Mutating an antibody Fv against the fibronectin type-III domain of protein phosphatase 1 regulatory subunit 29

The surface this Fv covers is mostly beta strand, with exposed aromatic and aliphatic side chains and a few charged residues in the adjoining loops. It belongs to the fibronectin type-III domain of human protein phosphatase 1 regulatory subunit 29.

Target sequence: DASAGPAIKLHHVTFTSATLVVIIPHPYSKMYILVQYNNSYFSDVMTLKNKKEIVTLDKLRAHTEYTFCVTSLRNSRRFNHTCLTFTT

Starting Fv: VH: QVQLVQSGAEVKKPGSSVKVSCKASGYDIEFEFLNWVRQAPGQGLEYLGIILSLFGVINYNEKFKGRVTITADKSTSTAYMELSSLRSEDTAVYYCARTSARFFDPEGVLDVWGQGTMVTVSS VL: DVVMTQSPLSLPVTLGQPASISCRSSQSLLNRTVGTLLYWFQQRPGQSPRRLIYQASNRDSGVPDRFSGSGSGTDFTLKISRVEAEDVGVYYCMQALQLPYTFGQGTKLEIK

Folding the sequences together gives this model.
């Protein structure tokens, strides 16, 4: 589905980190990231080189629920965002 | 150059609503946080809420108990803050302000402010 | 909510002399991922707030080097090494550790 958002797989979680594998339908686009826990929000943008990107989140609080959301753009086309929740 | 330009001053009666606009230029409002802050005459700054359209994020200060509504229209690059059931104590200058923080660089928190919109609530 | 407390609330200063403003938070503003989320704003009479300092100690572009921020954890300080007439206004600290963001009460700086 061309409108489907990126796929996210939780690869590894420790007390203070998480590694996520993000699969994007189209390489060479931008990937927008939102990470949230409690009432805190952090965002970023990355230029993609591959359809599969590894995102490492470090220095996280232990025993905390985080939500990782991602979407991507290619040539003005937006895809729906996808979110995954995990606990350190 | 990033700019936030707000709508003009408003005089309102108690019990009515006001909708303040904030037009962004120099960036796409869908991709950055937009915050609303107010300041009653002679008083300090008070946070109202935040929106990030790209991810459907909206968060309101619970102090306003459902009286505040924040929206954005990406086609016009304009955000709105609506405050309902107005009281005299809602008389304030209302500001919009951008947060463009990156995950590892929170330099962007409230980095650009609009000029403010005076809302006067009087009978 | 995180409570932010400023002192003094009124600060009359002689031109050319230093000024110091204190800000204390009800909890540590250190975020393990991104650092200390304490910000300083200046509001000149009749103007919108302007950010001066981000992350406790980093001066924004275009802010004179006479402004400096310091502190960590719960105790923070904004200093102006040599007050100029254009520095008149109200100074606010703010935490961005969590929503709702909260501000100190403000410190009104005046030339005496």

All structures and mutation effects here come from computation, and none has been measured at the bench. Binder residues are marked HC (heavy chain) or LC (light chain), and unmarked ones are the target's. Numbering runs sequentially along each chain. Each variant is built on and compared with the reference, meaning the best design so far, initially the starting Fv.

Variant 1. Predicted binding to the target after HC V57Q: sharply reduced. In the reference, this CDR-H2 valine rests against the ring of target Y41. The glutamine variant has no reliable modelled pose, so its contacts can't be read. My inference is that a longer, polar side chain fits poorly where a compact hydrophobic one meets the strand surface. Valine stays.

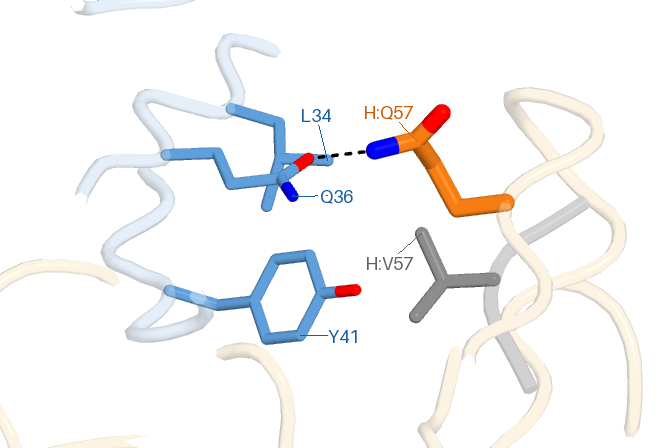
HC V57Q near target L34, Q36 and Y41, with the old side chain in gray, the new one in orange and target residues in blue. Here and below, any dashes link polar atoms that lie close in one sampled model; the description keeps to bonds found in a majority of the models.

Variant 2. Basically, HC E30M with HC F33S pushes predicted binding far downward. Both sit in CDR-H1, where HC E30 forms a salt bridge with target R78 and HC F33 lies against Y41. Methionine has no charge to offer and serine has no ring, and the model can no longer place the Fv with confidence. Either loss could be responsible, and neither mutation is kept.

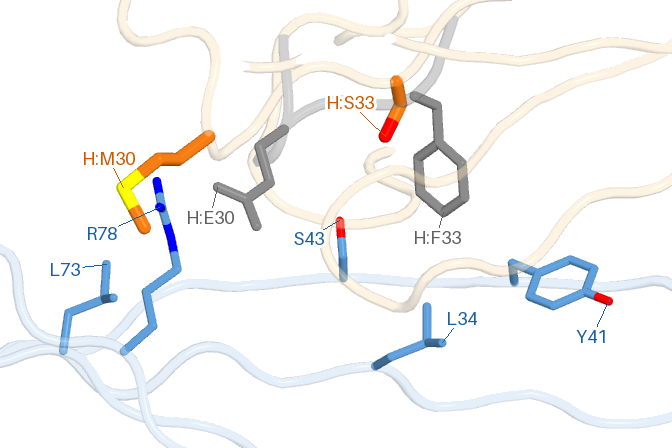
HC E30M and HC F33S, laid onto the reference pose, with target L34, Y41, S43, L73 and R78.

Variant 3. Here's my read on LC T33R: a gain in predicted affinity. The CDR-L1 threonine hydrogen bonds to the backbone of target K59. Arginine trades that for a salt bridge with D58, a hydrogen bond to the D58 backbone and packing against F42. It seems well suited to this spot, having a long aliphatic stem for an aromatic neighbour and a positive tip for the acidic loop residue. This becomes the reference.

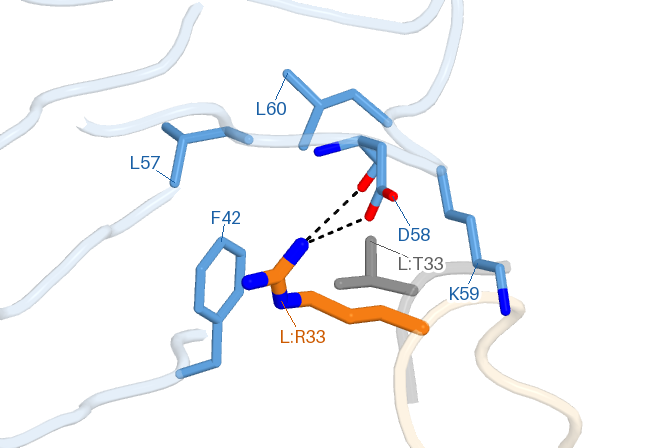
LC T33R with target F42, L57, D58, K59 and L60.

Variant 4. If HC R102N and LC R33S are applied to the binder, binding is expected to go down. In CDR-H3, HC R102 only grazes target V45, and asparagine is similarly loose near S43 and D44. Serine at LC 33 gives up the D58 and F42 contacts and turns to K59, while LC V34 picks up F42. I suspect the missing salt bridge, although the pair doesn't isolate it. Both arginines stay.

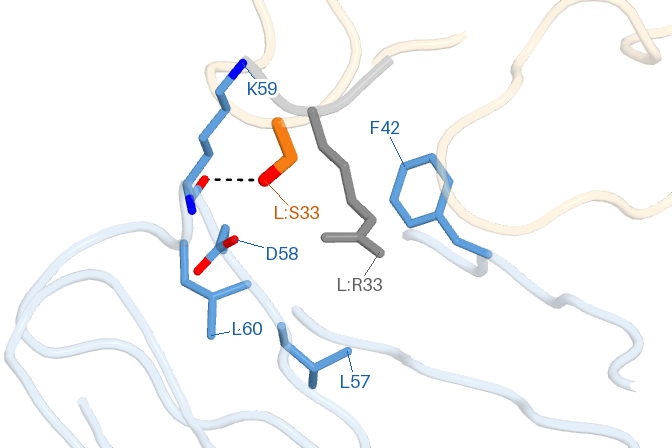
LC R33S beside target F42 and the stretch from L57 to L60.

Variant 5. Should the binder carry HC F31L, its predicted affinity will hold about steady. Leucine at this CDR-H1 position meets target Y32 and L73 just as phenylalanine does, which suggests that the patch needs hydrophobic contact but not necessarily a ring. A main-chain hydrogen bond also appears between HC F104 and target S43, without an evident net benefit. The reference is unchanged.

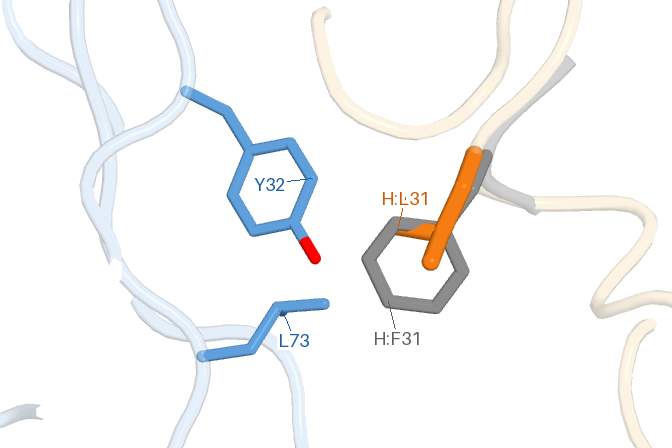
HC F31L with target Y32 and L73.

Variant 6. Introduce HC F33L with LC L99G and what you get is a steep decline in modelled binding. In the reference, HC F33 contacts target Y41, while LC L99 in CDR-L3 leans on N39 and pairs with its backbone. No dependable pose emerges for the variant. Glycine could in principle keep a backbone bond, but it removes side-chain packing and may loosen the loop. I can't separate that from losing the HC ring, and both mutations are dropped.

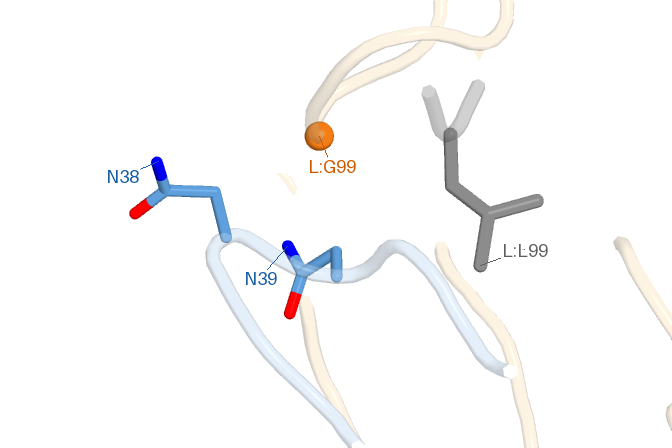
LC L99G with target N38 and N39.

Variant 7. Computed binding after HC F55H: greatly reduced. This CDR-H2 phenylalanine nestles among target Y32, I33, L34, C69, V70, T71 and H81, and has a backbone hydrogen bond to H81. With histidine, the binding mode becomes uncertain. Histidine is still flat and aromatic, but it is smaller and more polar, and burying its nitrogens in this largely nonpolar site is probably costly. Phenylalanine stays.

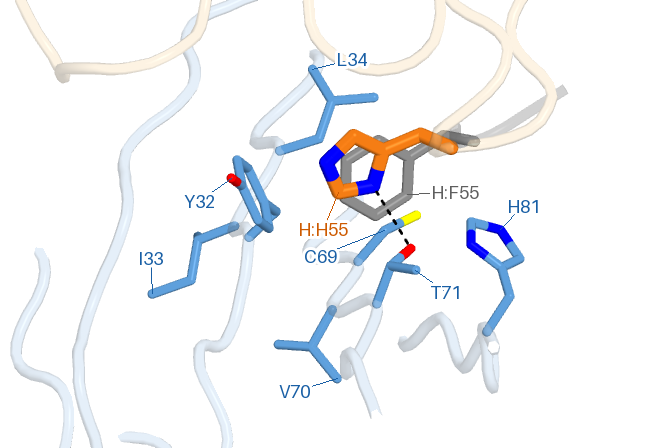
HC F55H among target Y32, I33, L34, C69, V70, T71 and H81.

Variant 8. Basically, LC R33N pushes predicted binding downward. Asparagine only brushes target D58 and K59, losing arginine's salt bridge, its hydrogen bond to the D58 backbone and its contact with F42. As a single mutation, this supports my suspicion about variant 4. Short, neutral side chains appear to lack the reach and charge that work here, so the reference keeps arginine.

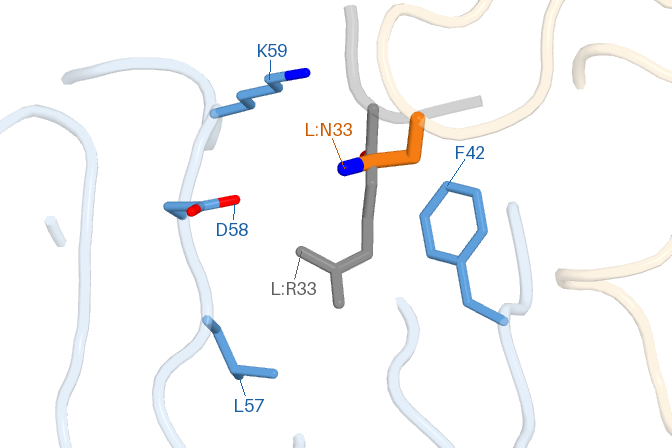
LC R33N with target F42, L57, D58 and K59.

Variant 9. Here's my read on HC L54N: a loss in predicted affinity. The CDR-H2 leucine lies across target Y32, T71 and R78, with a backbone hydrogen bond to R78. Asparagine makes only glancing contact with T71 and H81. Nearby, HC F55 loses touch with I33, though HC F33 gains L34. An amide of roughly similar shape seems a poor substitute for leucine's nonpolar surface, and it isn't kept.

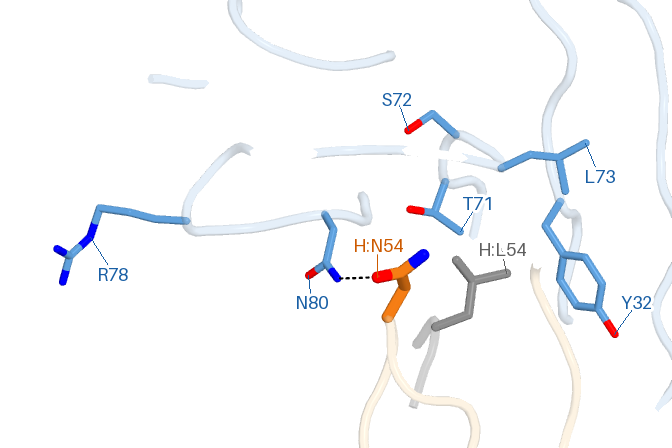
HC L54N with target Y32, T71, S72, L73, R78 and N80.

Variant 10. If HC F33Y is applied to the binder, modelled binding will go down a long way. Phenylalanine sits against target Y41, and adding just a hydroxyl leaves no trustworthy pose. There may be no room for the oxygen, or no partner for it once buried. This position is sensitive on its own, so it could have contributed to variants 2 and 6, though those use different substitutions. The reference stands.

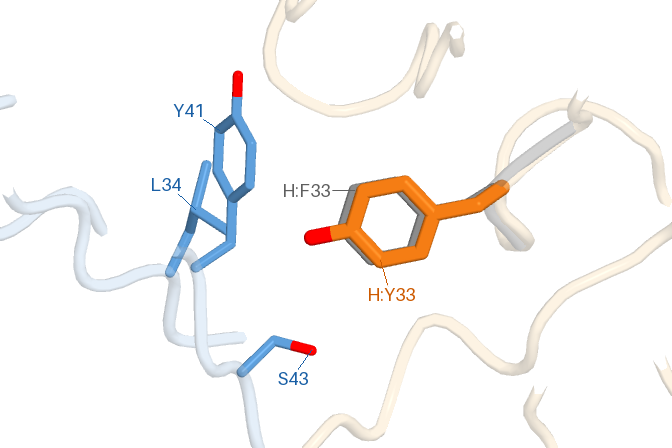
HC F33Y with target L34, Y41 and S43.

Variant 11. Should the binder carry HC L52M, its affinity is predicted to stay about level. Methionine keeps this CDR-H2 position's contact with target L34 and extends to Y41. HC V57 also gains L34 and Q36, while HC F55 loses its packing against H81. I read this as a flexible hydrophobic side chain redistributing contacts without improving the overall fit. It isn't carried forward.

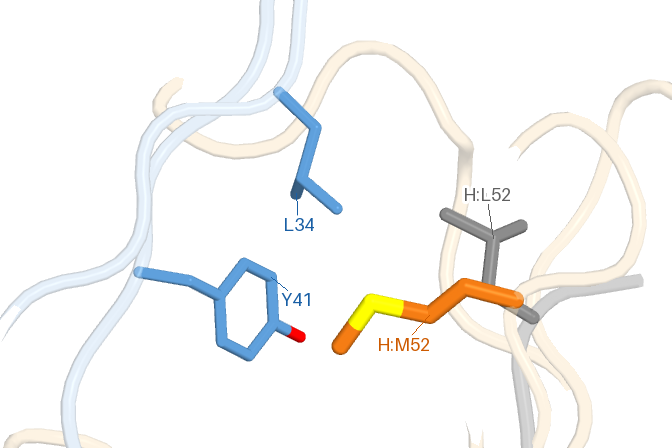
HC L52M with target L34 and Y41.

Variant 12. Introduce HC F55I and what you get is a large drop in predicted binding. Phenylalanine spans the target strands carrying Y32 to L34 and C69 to T71, whereas isoleucine yields no convincing complex. Taken with variant 7, this suggests that neither a ring nor hydrophobicity is enough alone. The site seems to need a side chain that is large, flat and nonpolar, so phenylalanine remains.

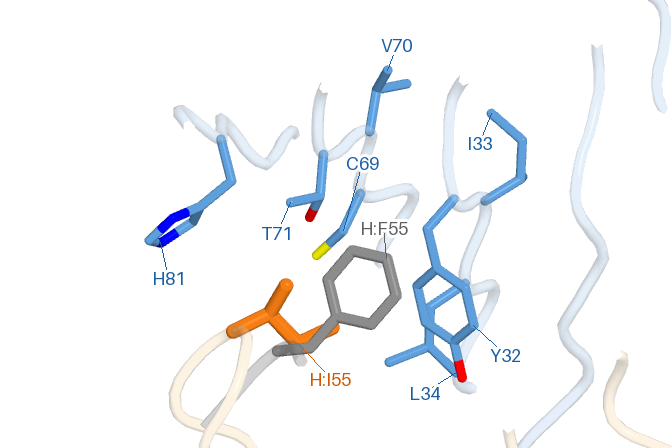
HC F55I with target Y32 to L34, C69 to T71, and H81.

Variant 13. Predicted binding after HC D105L: essentially unchanged. The CDR-H3 aspartate has no consistent partner on the target, while leucine reaches Y41 and F42. Meanwhile, HC A101 loses its backbone hydrogen bond to S43. The new packing may simply be offset by that loss elsewhere in the same loop. Aspartate stays.

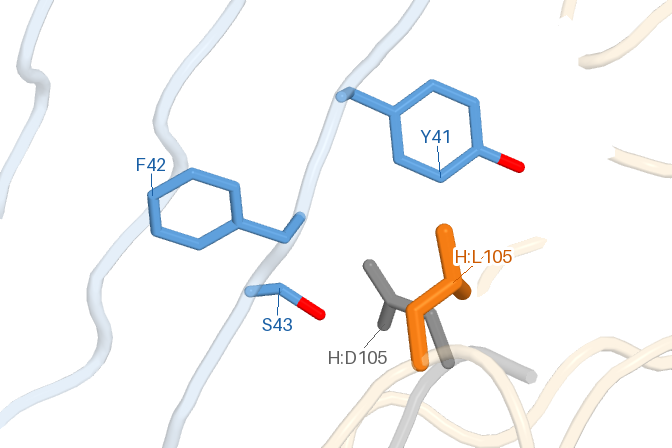
HC D105L with target Y41, F42 and S43.

Variant 14. Basically, HC F31L with HC F103G pushes computed binding upward. Leucine again preserves the contacts with target Y32 and L73. In CDR-H3, HC F103 only skims S43 and D44, whereas glycine makes a backbone hydrogen bond to D44. An unfavorable approach between framework HC K74 and target R78, both positive, also disappears. Since HC F31L alone is neutral in variant 5, the gain likely comes from glycine or from the combination, perhaps because the loop settles more easily against the strand. Both mutations enter the reference.

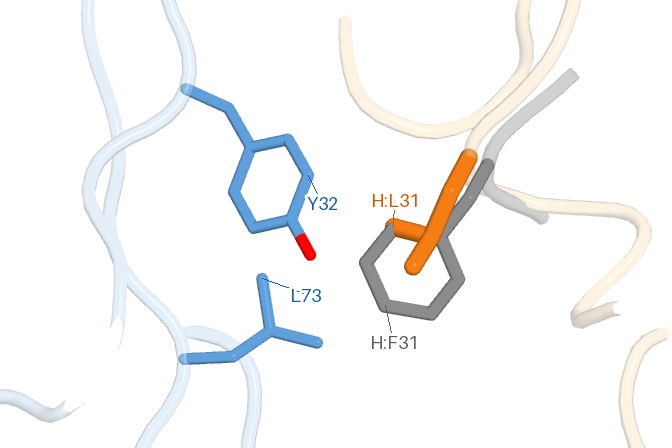
HC F31L beside target Y32 and L73.

Variant 15. Here's my read on HC L52Y: a gain in modelled affinity. Tyrosine contacts target L34, as leucine does, and HC F33 now reaches L34 and S43 as well. A rigid ring may organize the surrounding packing in a way that the methionine of variant 11 doesn't, although the contacts at HC 52 alone don't explain the difference. This is the new reference.

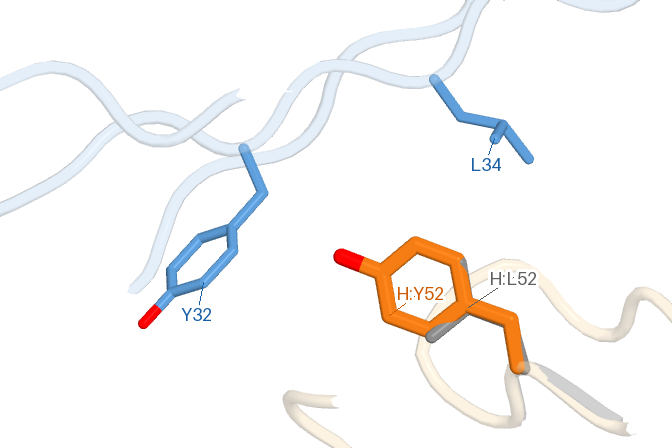
HC L52Y with target Y32 and L34.

Variant 16. If HC A101L and HC G103F are applied to the binder, predicted binding will go down. HC A101 makes backbone hydrogen bonds to target S43 and D44, which leucine exchanges for packing against Y32 and S43. Phenylalanine at HC 103 keeps the backbone bond to D44 and adds side-chain contact, so that bond doesn't strictly require glycine. Extra bulk may disturb how CDR-H3 lies along the strand, but I can't assign the loss to either mutation. Neither is kept.

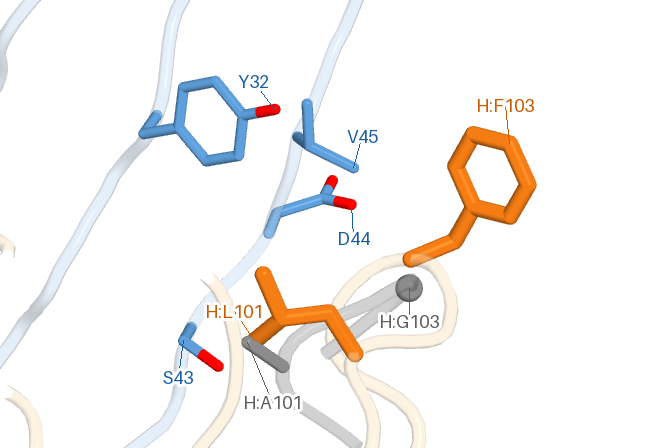
HC A101L and HC G103F with target Y32, S43, D44 and V45.

Variant 17. Should the binder carry LC R32G and LC Y101H, its computed affinity will hold roughly steady. LC R32 in CDR-L1 is only marginally in contact with target K59 and L60, and glycine stays just within reach of K59. In CDR-L3, histidine loses the hydrogen bond that LC Y101 makes to Y41. Elsewhere, HC L54 no longer rests on R78. These contacts look dispensable, unless the two mutations offset each other. The reference is retained.

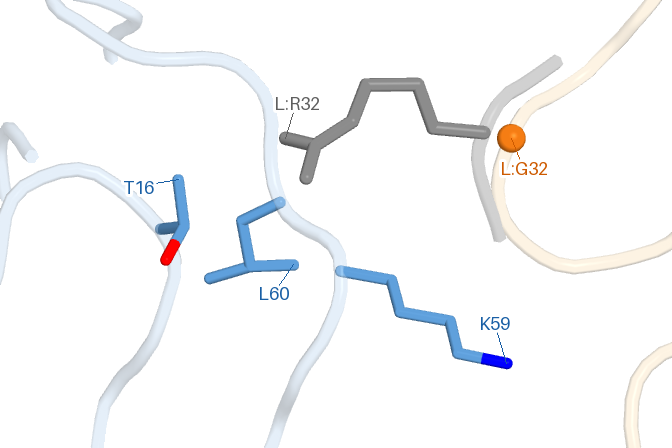
LC R32G with target T16, K59 and L60.

The best design overall is variant 15, which carries LC T33R, HC F31L, HC F103G and HC L52Y. It is predicted to bind far better than the starting Fv, with moderate confidence in the modelled interface.

Final Fv: VH: QVQLVQSGAEVKKPGSSVKVSCKASGYDIELEFLNWVRQAPGQGLEYLGIIYSLFGVINYNEKFKGRVTITADKSTSTAYMELSSLRSEDTAVYYCARTSARGFDPEGVLDVWGQGTMVTVSS VL: DVVMTQSPLSLPVTLGQPASISCRSSQSLLNRRVGTLLYWFQQRPGQSPRRLIYQASNRDSGVPDRFSGSGSGTDFTLKISRVEAEDVGVYYCMQALQLPYTFGQGTKLEIK

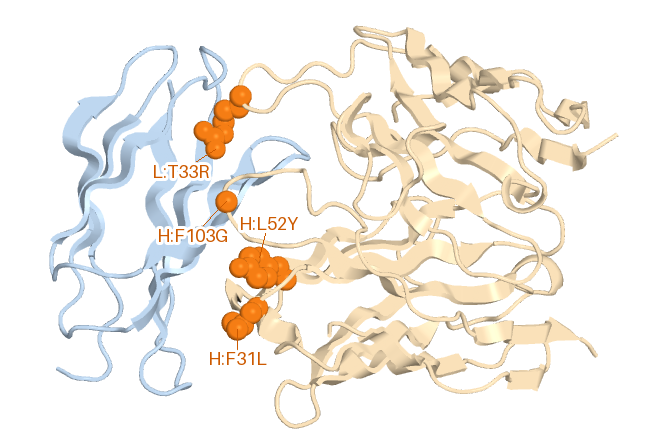
The final complex, with the target in pale blue, the binder in pale orange and side chains that differ from the start as orange spheres.

So what does this target want? The predictions favor hydrophobic coverage of the strand face around Y32, L34, Y41 and T71. That means phenylalanine at HC 33 and HC 55, leucine at HC 54, a compact valine at HC 57 and tyrosine at HC 52, while HC 31 accepts either leucine or phenylalanine. At LC 33 they favor arginine, which spans target F42 and D58.

Backbone contacts supply much of the rest. In the final model, the small HC A101 and HC G103 hydrogen bond along target S43 and D44, and HC F104 pairs with S43 while contacting I33, F42 and L57. LC L97 and LC L99 bond to S40 and N39, respectively. HC F104 and LC L97 are never mutated, so their roles rest on the structure alone.

The predictions argue against polar replacements at HC 54, HC 55 and HC 57, short neutral residues at LC 33, and enlarging HC 101 and HC 103 together. Even conservative-looking swaps such as HC F33Y and HC F55I fare badly. Added hydrophobic contact from CDR-H3 brings no predicted benefit in the variants where that loop also loses backbone hydrogen bonds to the target.